How does an antibody grip a run of strands where greasy side chains sit among acids and polar backbone groups? That is the problem posed by this site on cyanophycinase from Candidatus Aminicenantes bacterium RBG_13_59_9. Every structure and binding outcome here is computed, and nothing is measured.

The target: MEGLGFLKTAIIDQHFATRKRHNRLISLVAEHPRLLGIGIDEETAIVVGPDDQFEVIGNRNVIVYDASDATVTVTPAKAVGFHGMKMHVLLAGDRFDLERREAVR

The starting antibody Fv: VH: EVQLQQSGAELVRAGSSVKMSCKASGYTFTDWGINWVKQRPGQGLEWIGYIDPDNGETKYNEKFKGKTTLTVDKSSSTAYMQLRSLTSEDSAVYFCARTLAIGSPGLSGYWGQGTTLTVSS VL: DIQMTQTTSSLSASLGDRVTISCRASQDVSKFLNWYQQKPDGTVSLLIYYANKLFSGVPSRFSGSGSGTDYSLTISNLEQEDIATYFCQQSLKLPATFGGGTKLEIK

Co-folded model of the target and the binder:
Amino acid sequence: MEGLGFLKTAIIDQHFATRKRHNRLISLVAEHPRLLGIGIDEETAIVVGPDDQFEVIGNRNVIVYDASDATVTVTPAKAVGFHGMKMHVLLAGDRFDLERREAVR
Amino acid sequence: EVQLQQSGAELVRAGSSVKMSCKASGYTFTDWGINWVKQRPGQGLEWIGYIDPDNGETKYNEKFKGKTTLTVDKSSSTAYMQLRSLTSEDSAVYFCARTLAIGSPGLSGYWGQGTTLTVSS
Amino acid sequence: DIQMTQTTSSLSASLGDRVTISCRASQDVSKFLNWYQQKPDGTVSLLIYYANKLFSGVPSRFSGSGSGTDYSLTISNLEQEDIATYFCQQSLKLPATFGGGTKLEIK
């Protein structure tokens, strides 16, 4: 699928909010609840360092979905339900720890 | 340590094709895109295109679309660039470079040493 | 395509000097502006990304600034190893275009 990529611990979706791809990423996280879902908007990027942290650069946001502690249900009609999913909305200068699944302050 | 090792210098006839390689080590090859950059003698740098090694998806500078094919071999962690219908304008050094960022694929954090191509008439 | 212009094609300076190399984009690149160094042996390396962020292992005498369409690279306390050609590049939009380069020589 255009705009999707994988890091060892995450599903990456680019052009995210501009292309209204939130539901696509949520569905992929439901299929792979041990992976983070990371949506990167246009004019926005993440720089991933050797410490498994990334920093946001650019004009828009990065959204992180973390279903690692969530209860996930997928119906036969392929509707997806989550209880207890975490969402982070990150802006330029913010850092995120991929291993700890937390924003870095 | 991230390293990109490019294949050796090439001398080829005009009208033929050439395929050069860029072998990556020191990181997970499929996690990071590869850019290709051209430098003609005594001139600046020109972005050719980009390949995502995970799915083989490519983006080309329009100037190079009919000239260039980018591919990867995941099993050998190697990216390839093929140039076809060679002319003297294709004589240059060609670099491969790994991206530093996701969302800004042209940002080239780690560079190969370059492959010199000489096209003879 | 976004055109990148480095109006100074070559520059001479003395050891210990501070130099500034300019780069102009044909449209706003929103700090997606990177600087590369090419040594005389042809090797290329990243110095600065996102206008002012120093890449790992790069000496702190290198710094970047700018926004919008106007950007610059500053090298303080020039050293012999800084003999190189310096290129700006925008990475906001593809194709990720480079400036024409500025060759720095130490006199």

Numbering is sequential along each chain, not an antibody scheme. Binder residues carry VH or VL, and all others are the target's. Each step makes substitutions in the template, the best design so far.

Does changing VH Glu57 to Asp, VH Ile102 to Thr and VL Tyr49 to Glu reduce the binder's affinity? VH Glu57 has no lasting contact, and framework VL Tyr49 touches Val47. In CDR-H3, VH Ile102 nestles among Leu7, Ile12, Gln14, Ile40 and Ile46, pairing backbones with Ile46.

Prediction: Yes, it reduces it sharply, and the template stays. No reliable bound arrangement emerges, perhaps because more polar side chains now face greasy surfaces.

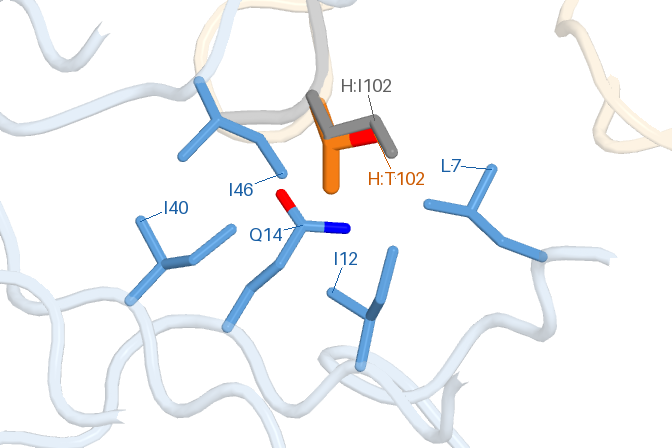
VH Ile102 to Thr near Leu7, Ile40 and Ile46, with the old side chain gray, the new one orange and target residues blue. Each close-up shows one of several predicted models, with close polar atoms joined by dashes; a bond that most other predictions lack is treated as absent in the text.

Would VH Ile102 to Thr, VL Tyr50 to Asp and VL Leu92 to Pro disrupt binding? The isoleucine occupies its hydrophobic patch, VL Tyr50 in CDR-L2 covers Ile57 and Gly58, and VL Leu92 in CDR-L3 meets Glu43.

Prediction: Yes, binding is severely disrupted. Again the complex cannot be placed reliably. The threonine common to both steps is a suspect, though it never appears alone.

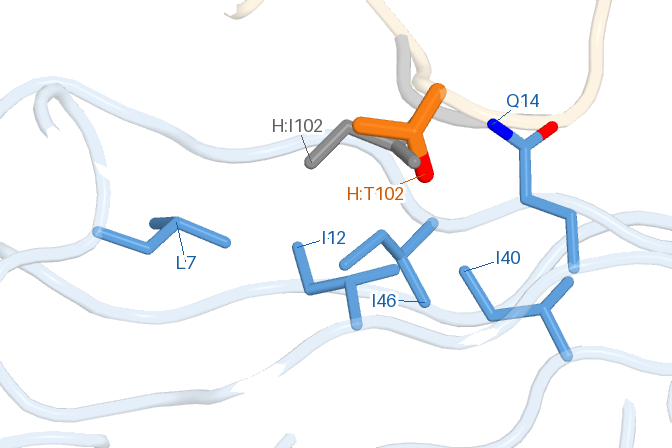
VH Ile102 to Thr amid Ile12, Gln14 and Ile46.

If the binder carried VH Trp32 to Tyr, VL Ser30 to Arg and VL Phe32 to Trp, would binding get stronger? VH Trp32 in CDR-H1 rests on Val48. In CDR-L1, VL Ser30 hydrogen-bonds to Asn59, and VL Phe32 lies against Glu43, Thr44, Ile57 and Gly58.

Prediction: Yes, it would get stronger, and this becomes the template. VL Arg30 forms a salt bridge with Glu43. VL Trp32 keeps the old packing, reaches Ala45 and hydrogen-bonds to the Glu43 backbone, which a phenyl ring cannot do. Together these plausibly outweigh the looser fit of VH Tyr32 on Val48.

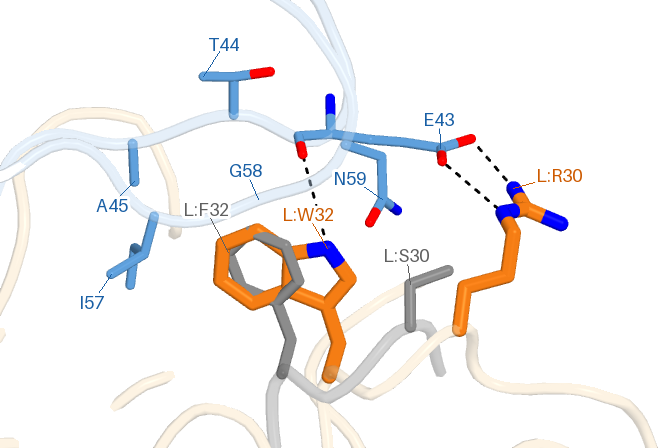
VL Phe32 to Trp and VL Ser30 to Arg beside Glu43, Ile57 and Asn59.

Would VH Asp31 to Gly and VH Gly103 to Ser hurt the binder's grip? VH Asp31 leans on Leu7, and the VH Gly103 backbone hydrogen-bonds to Gln14.

Prediction: No, binding should hold steady, so the template stays. VH Ser103 meets Gln14 and Ile40 and bonds to the Thr44 backbone, while VH Gly31 only grazes Leu7. Gain and loss may cancel.

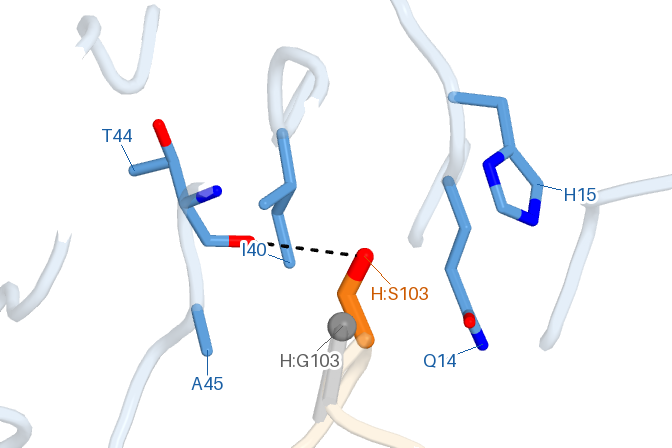
VH Gly103 to Ser near Gln14, Ile40 and Thr44.

Does changing VH Asp31 to Ser and VH Ser104 to Thr reduce affinity? The aspartate contacts Leu7, and VH Ser104 brushes Ala45.

Prediction: No, it leaves it about as is, and neither is kept. VH Ser31 hydrogen-bonds to the Phe6 backbone and VH Thr104 sits against Ala45, apparently for little net benefit.

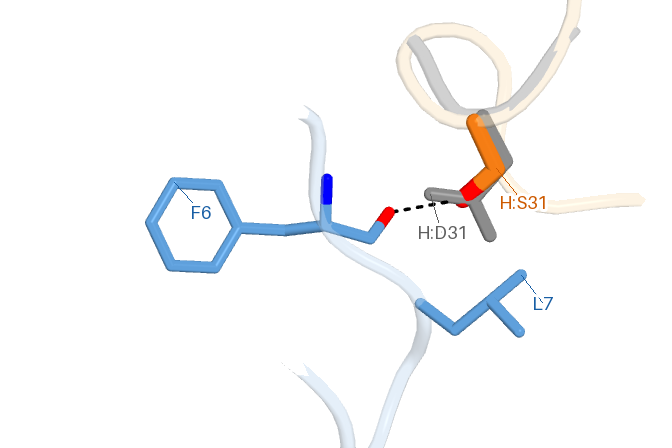
VH Asp31 to Ser beside Phe6 and Leu7.

Would VH Asp54 to Phe, VH Gly56 to Asp, VH Thr99 to Val and VL Lys31 to Gly disrupt binding? VH Asp54 in CDR-H2 skims Leu4 and Gly5, while the others make no consistent contact.

Prediction: No, they enhance binding, and all four enter the template. VH Phe54 lies across Gly5 and Phe6, and VL Arg30 settles against Glu43. A ring probably suits this nonpolar strand better than a carboxylate, although the other substitutions, still off the interface, could help indirectly.

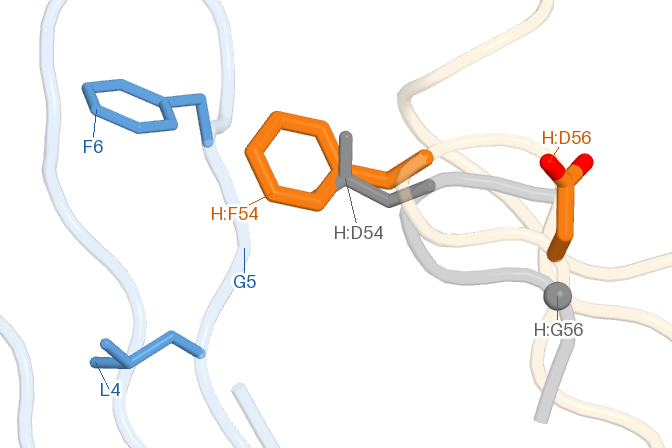
VH Asp54 to Phe and VH Gly56 to Asp, with Leu4, Gly5 and Phe6.

If the binder carried VH Ser104 to Ala and VL Arg30 to Ser, would binding get stronger? VH Ser104 grazes Ala45, while the arginine pairs with Glu43 and bonds through its backbone to Asn59.

Prediction: No, binding would stay about the same, and the template stands. VH Ala104 still grazes Ala45, and VL Ser30 keeps only the Asn59 bond. The salt bridge may be worth little, unless the alanine offsets its loss.

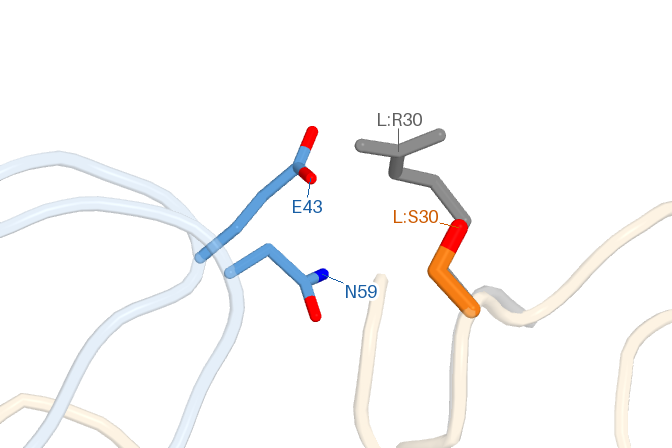
VL Arg30 to Ser near Glu43 and Asn59.

Would VH Phe54 to Tyr and VH Ile102 to Asn hurt the grip? The phenylalanine covers Gly5 and Phe6, and the isoleucine presses on Leu7, Ile40 and Ile46.

Prediction: Yes, they would weaken binding greatly. VH Tyr54 retains only Phe6. VH Asn102 keeps the backbone bond to Ile46 but packs against Ile12 alone. An amide is costly to strip of water, and this greasy patch probably offers little in return.

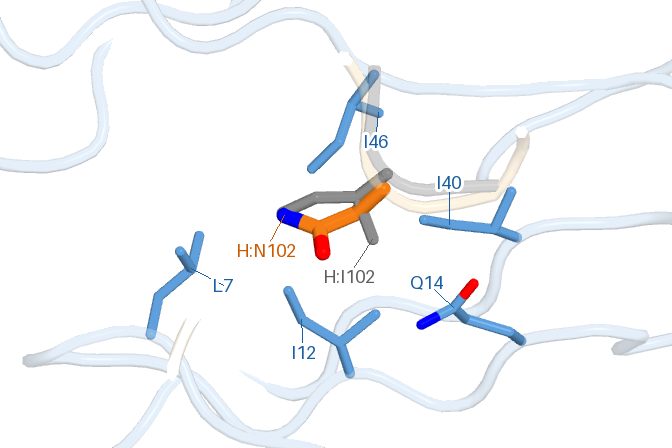
VH Ile102 to Asn among Leu7, Ile12, Ile40 and Ile46.

Does changing VH Ile102 to Tyr and VL Arg30 to Gln reduce affinity? The isoleucine contacts Leu7, Ile40 and Ile46, and the arginine engages Glu43 and Asn59.

Prediction: Yes, it reduces it. VH Tyr102 gains Ile12 and Val48 but loses Ile40, and VL Gln30 bonds to Asn59 with no salt bridge. VH Phe54 also slips off Gly5, hinting that the larger ring shifts the fit.

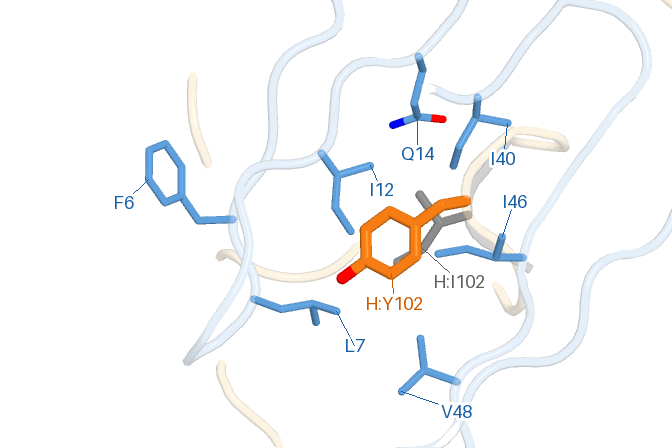
VH Ile102 to Tyr near Leu7, Ile40 and Val48.

Would VH Leu100 to Met, VL Arg30 to Thr, VL Trp32 to Tyr and VL Leu92 to Asp disrupt binding? VH Leu100 rests on Val47. All three VL residues touch Glu43, with the tryptophan also spanning Thr44, Ala45, Ile57 and Gly58.

Prediction: Yes, binding is badly disrupted. VH Met100 keeps Val47 and adds a backbone bond to Val48, but VL Tyr32 covers less surface, and VL Thr30 and VL Asp92 leave Glu43. Thinner packing and a new acid near Glu43 are plausible causes.

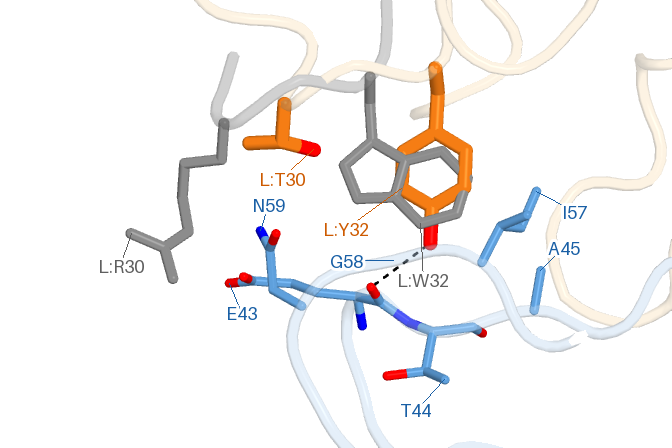
VL Trp32 to Tyr and VL Arg30 to Thr beside Glu43, Thr44 and Asn59.

If the binder carried VH Phe54 to Leu, VH Leu100 to Trp and VL Tyr49 to Phe, would binding get stronger? VH Phe54 covers Gly5 and Phe6, VH Leu100 meets Val47, and VL Tyr49 spans Val47 and Ile57.

Prediction: No, it would stay about the same, so none is adopted. Both VH replacements keep their partners, and VL Phe49 holds Ile57, though some nearby contacts fade. These positions seem to tolerate hydrophobic swaps.

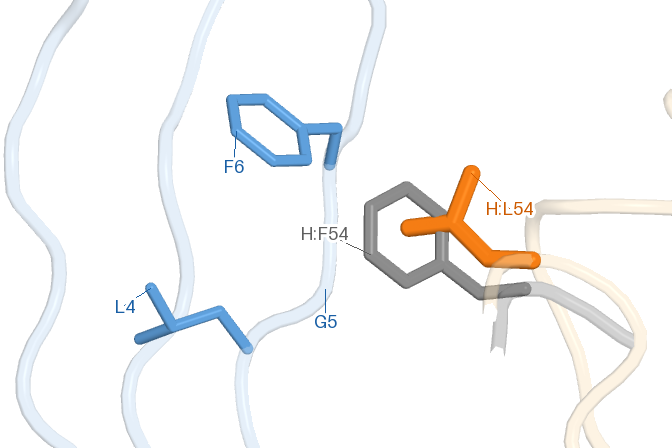
VH Phe54 to Leu alongside Leu4, Gly5 and Phe6.

Would VH Asn55 to Tyr, VH Ile102 to Gln, VL Arg30 to Lys and VL Tyr49 to Leu hurt the grip? The asparagine skims Met1 and Leu4, the isoleucine fills its patch, the arginine pairs with Glu43, and VL Tyr49 touches Val47 and Ile57.

Prediction: Yes, they would weaken binding. VH Tyr55 engages Met1 and VL Lys30 preserves the salt bridge, but VH Gln102 loses Leu7 and Ile40, and VL Leu49 hardly reaches Ile57. Lost hydrophobic packing likely dominates.

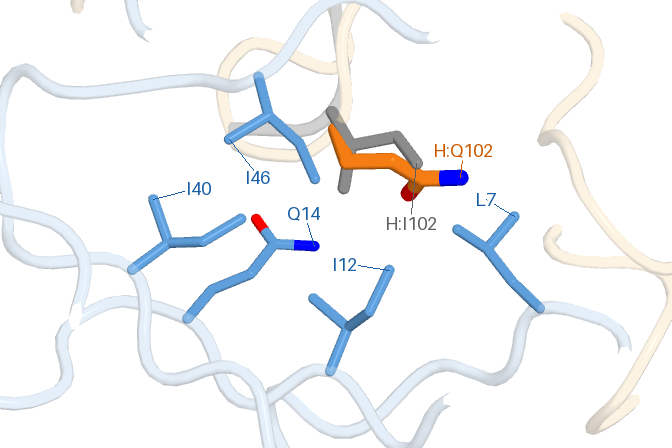
VH Ile102 to Gln amid Leu7, Ile12 and Ile46.

Does changing VH Ile102 to Trp and VL Trp32 to Thr reduce affinity? The isoleucine sits against Leu7, Ile40 and Ile46, while VL Trp32 bridges the Glu43 and Gly58 loops.

Prediction: Yes, it reduces it steeply. VH Trp102 contacts Gly5, Ile12, Gln14 and Ile46, giving up Leu7 and Ile40, and VL Thr32 loses touch with the target. One side chain may be too large and the other too small.

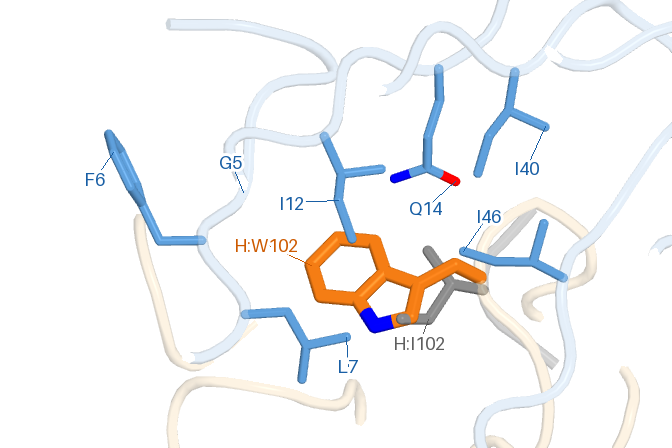
VH Ile102 to Trp near Gly5, Ile12, Gln14 and Ile46.

Would VH Ala101 to Glu and VL Arg30 to Ser disrupt binding? The CDR-H3 alanine lightly touches Ala45, Ile46, Val47 and Ile57, and the arginine holds Glu43 and Asn59.

Prediction: Yes, binding is heavily disrupted. VH Glu101 presses on Ala45, VL Ser30 merely brushes Asn59, and VL Tyr49 loses Ile57. Since the same serine is tolerated in an earlier step, a charge crowded into nonpolar surroundings is the likelier cause.

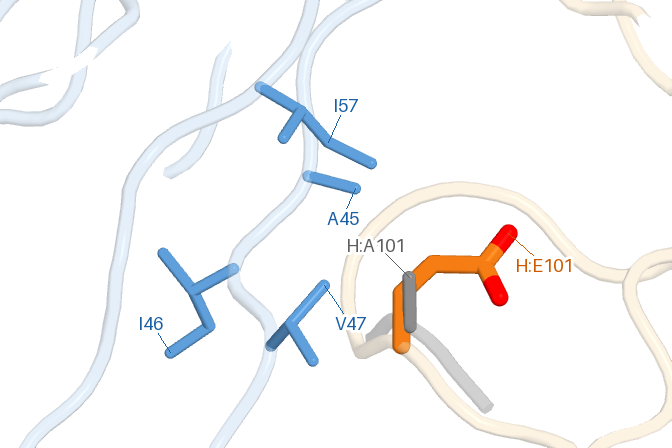
VH Ala101 to Glu beside Ala45, Val47 and Ile57.

If the binder carried VH Asp52 to Asn and VH Ser104 to Ala, would binding get stronger? The CDR-H2 aspartate has no regular partner, and the serine skims Ala45.

Prediction: Yes, it would get stronger, and both join the template. VH Asn52 just reaches Leu4, and VH Ala104 still skims Ala45. Such faint contacts do not explain the gain.

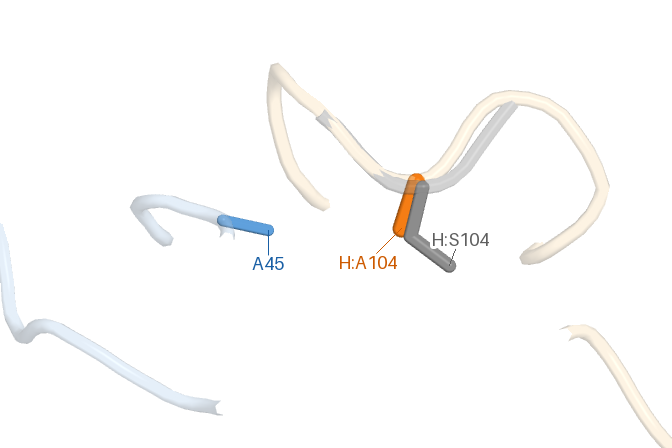
VH Ser104 to Ala next to Ala45.

Would VH Thr30 to Met, VH Asp31 to Ile and VH Gly103 to Leu hurt the grip? The threonine grazes Phe6, the aspartate leans on Leu7, and the glycine lies lightly against Gln14, Thr44 and Ala45.

Prediction: Yes, they would weaken binding greatly. VH Met30 loses contact, VH Ile31 keeps Leu7, and VH Leu103 meets Gln14 and Ile40 while VH Ile102 loses Ile40. The leucine may be crowding its neighbor out.

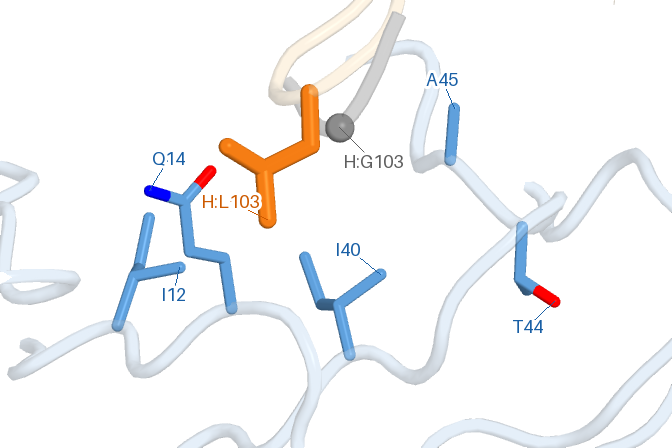
VH Gly103 to Leu near Gln14, Ile40 and Thr44.

The best design overall, predicted to bind far better than the start, is: VH: EVQLQQSGAELVRAGSSVKMSCKASGYTFTDYGINWVKQRPGQGLEWIGYINPFNDETKYNEKFKGKTTLTVDKSSSTAYMQLRSLTSEDSAVYFCARVLAIGAPGLSGYWGQGTTLTVSS VL: DIQMTQTTSSLSASLGDRVTISCRASQDVRGWLNWYQQKPDGTVSLLIYYANKLFSGVPSRFSGSGSGTDYSLTISNLEQEDIATYFCQQSLKLPATFGGGTKLEIK

In VH it carries Trp32 to Tyr, Asp52 to Asn, Asp54 to Phe, Gly56 to Asp, Thr99 to Val and Ser104 to Ala. In VL it carries Ser30 to Arg, Lys31 to Gly and Phe32 to Trp.

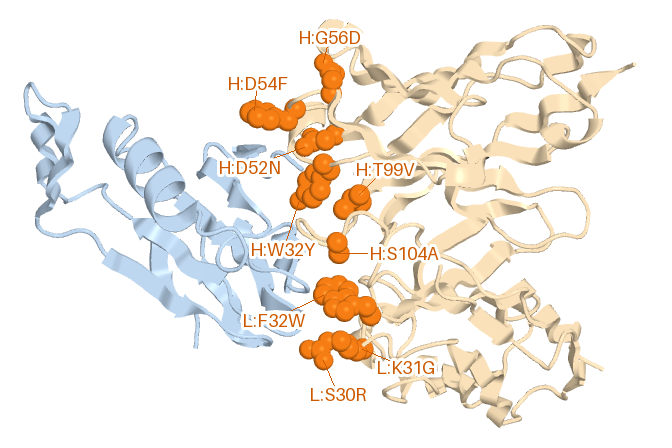
The final complex, with the target pale blue, the binder pale orange and side chains that differ from the start as orange spheres.

Because substitutions always come in groups, what this target wants at each position is an inference. The predictions favor a branched, nonpolar VH Ile102 against Leu7, Ile40 and Ile46, with its backbone bonded to Ile46. Every variant with a polar or aromatic replacement fares worse. Its neighbors seem best kept small: alanine at VH 101, and glycine or serine at VH 103.

Around that anchor, the predictions favor the broad ring of VL Trp32 bonded to the Glu43 backbone, phenylalanine or leucine at VH 54 over Gly5 and Phe6, a hydrophobic VH 100 on Val47, and aromatic rings at VL 49 and VL 50 against Ile57. VL Arg30 and VL Lys53 pair with Glu43 and Glu55, although the arginine looks replaceable. The modelled results argue against shrinking VL Trp32, crowding VH Ile102, or placing acids at VH 101, VL 49, VL 50 or VL 92, where they would face greasy or already acidic surface.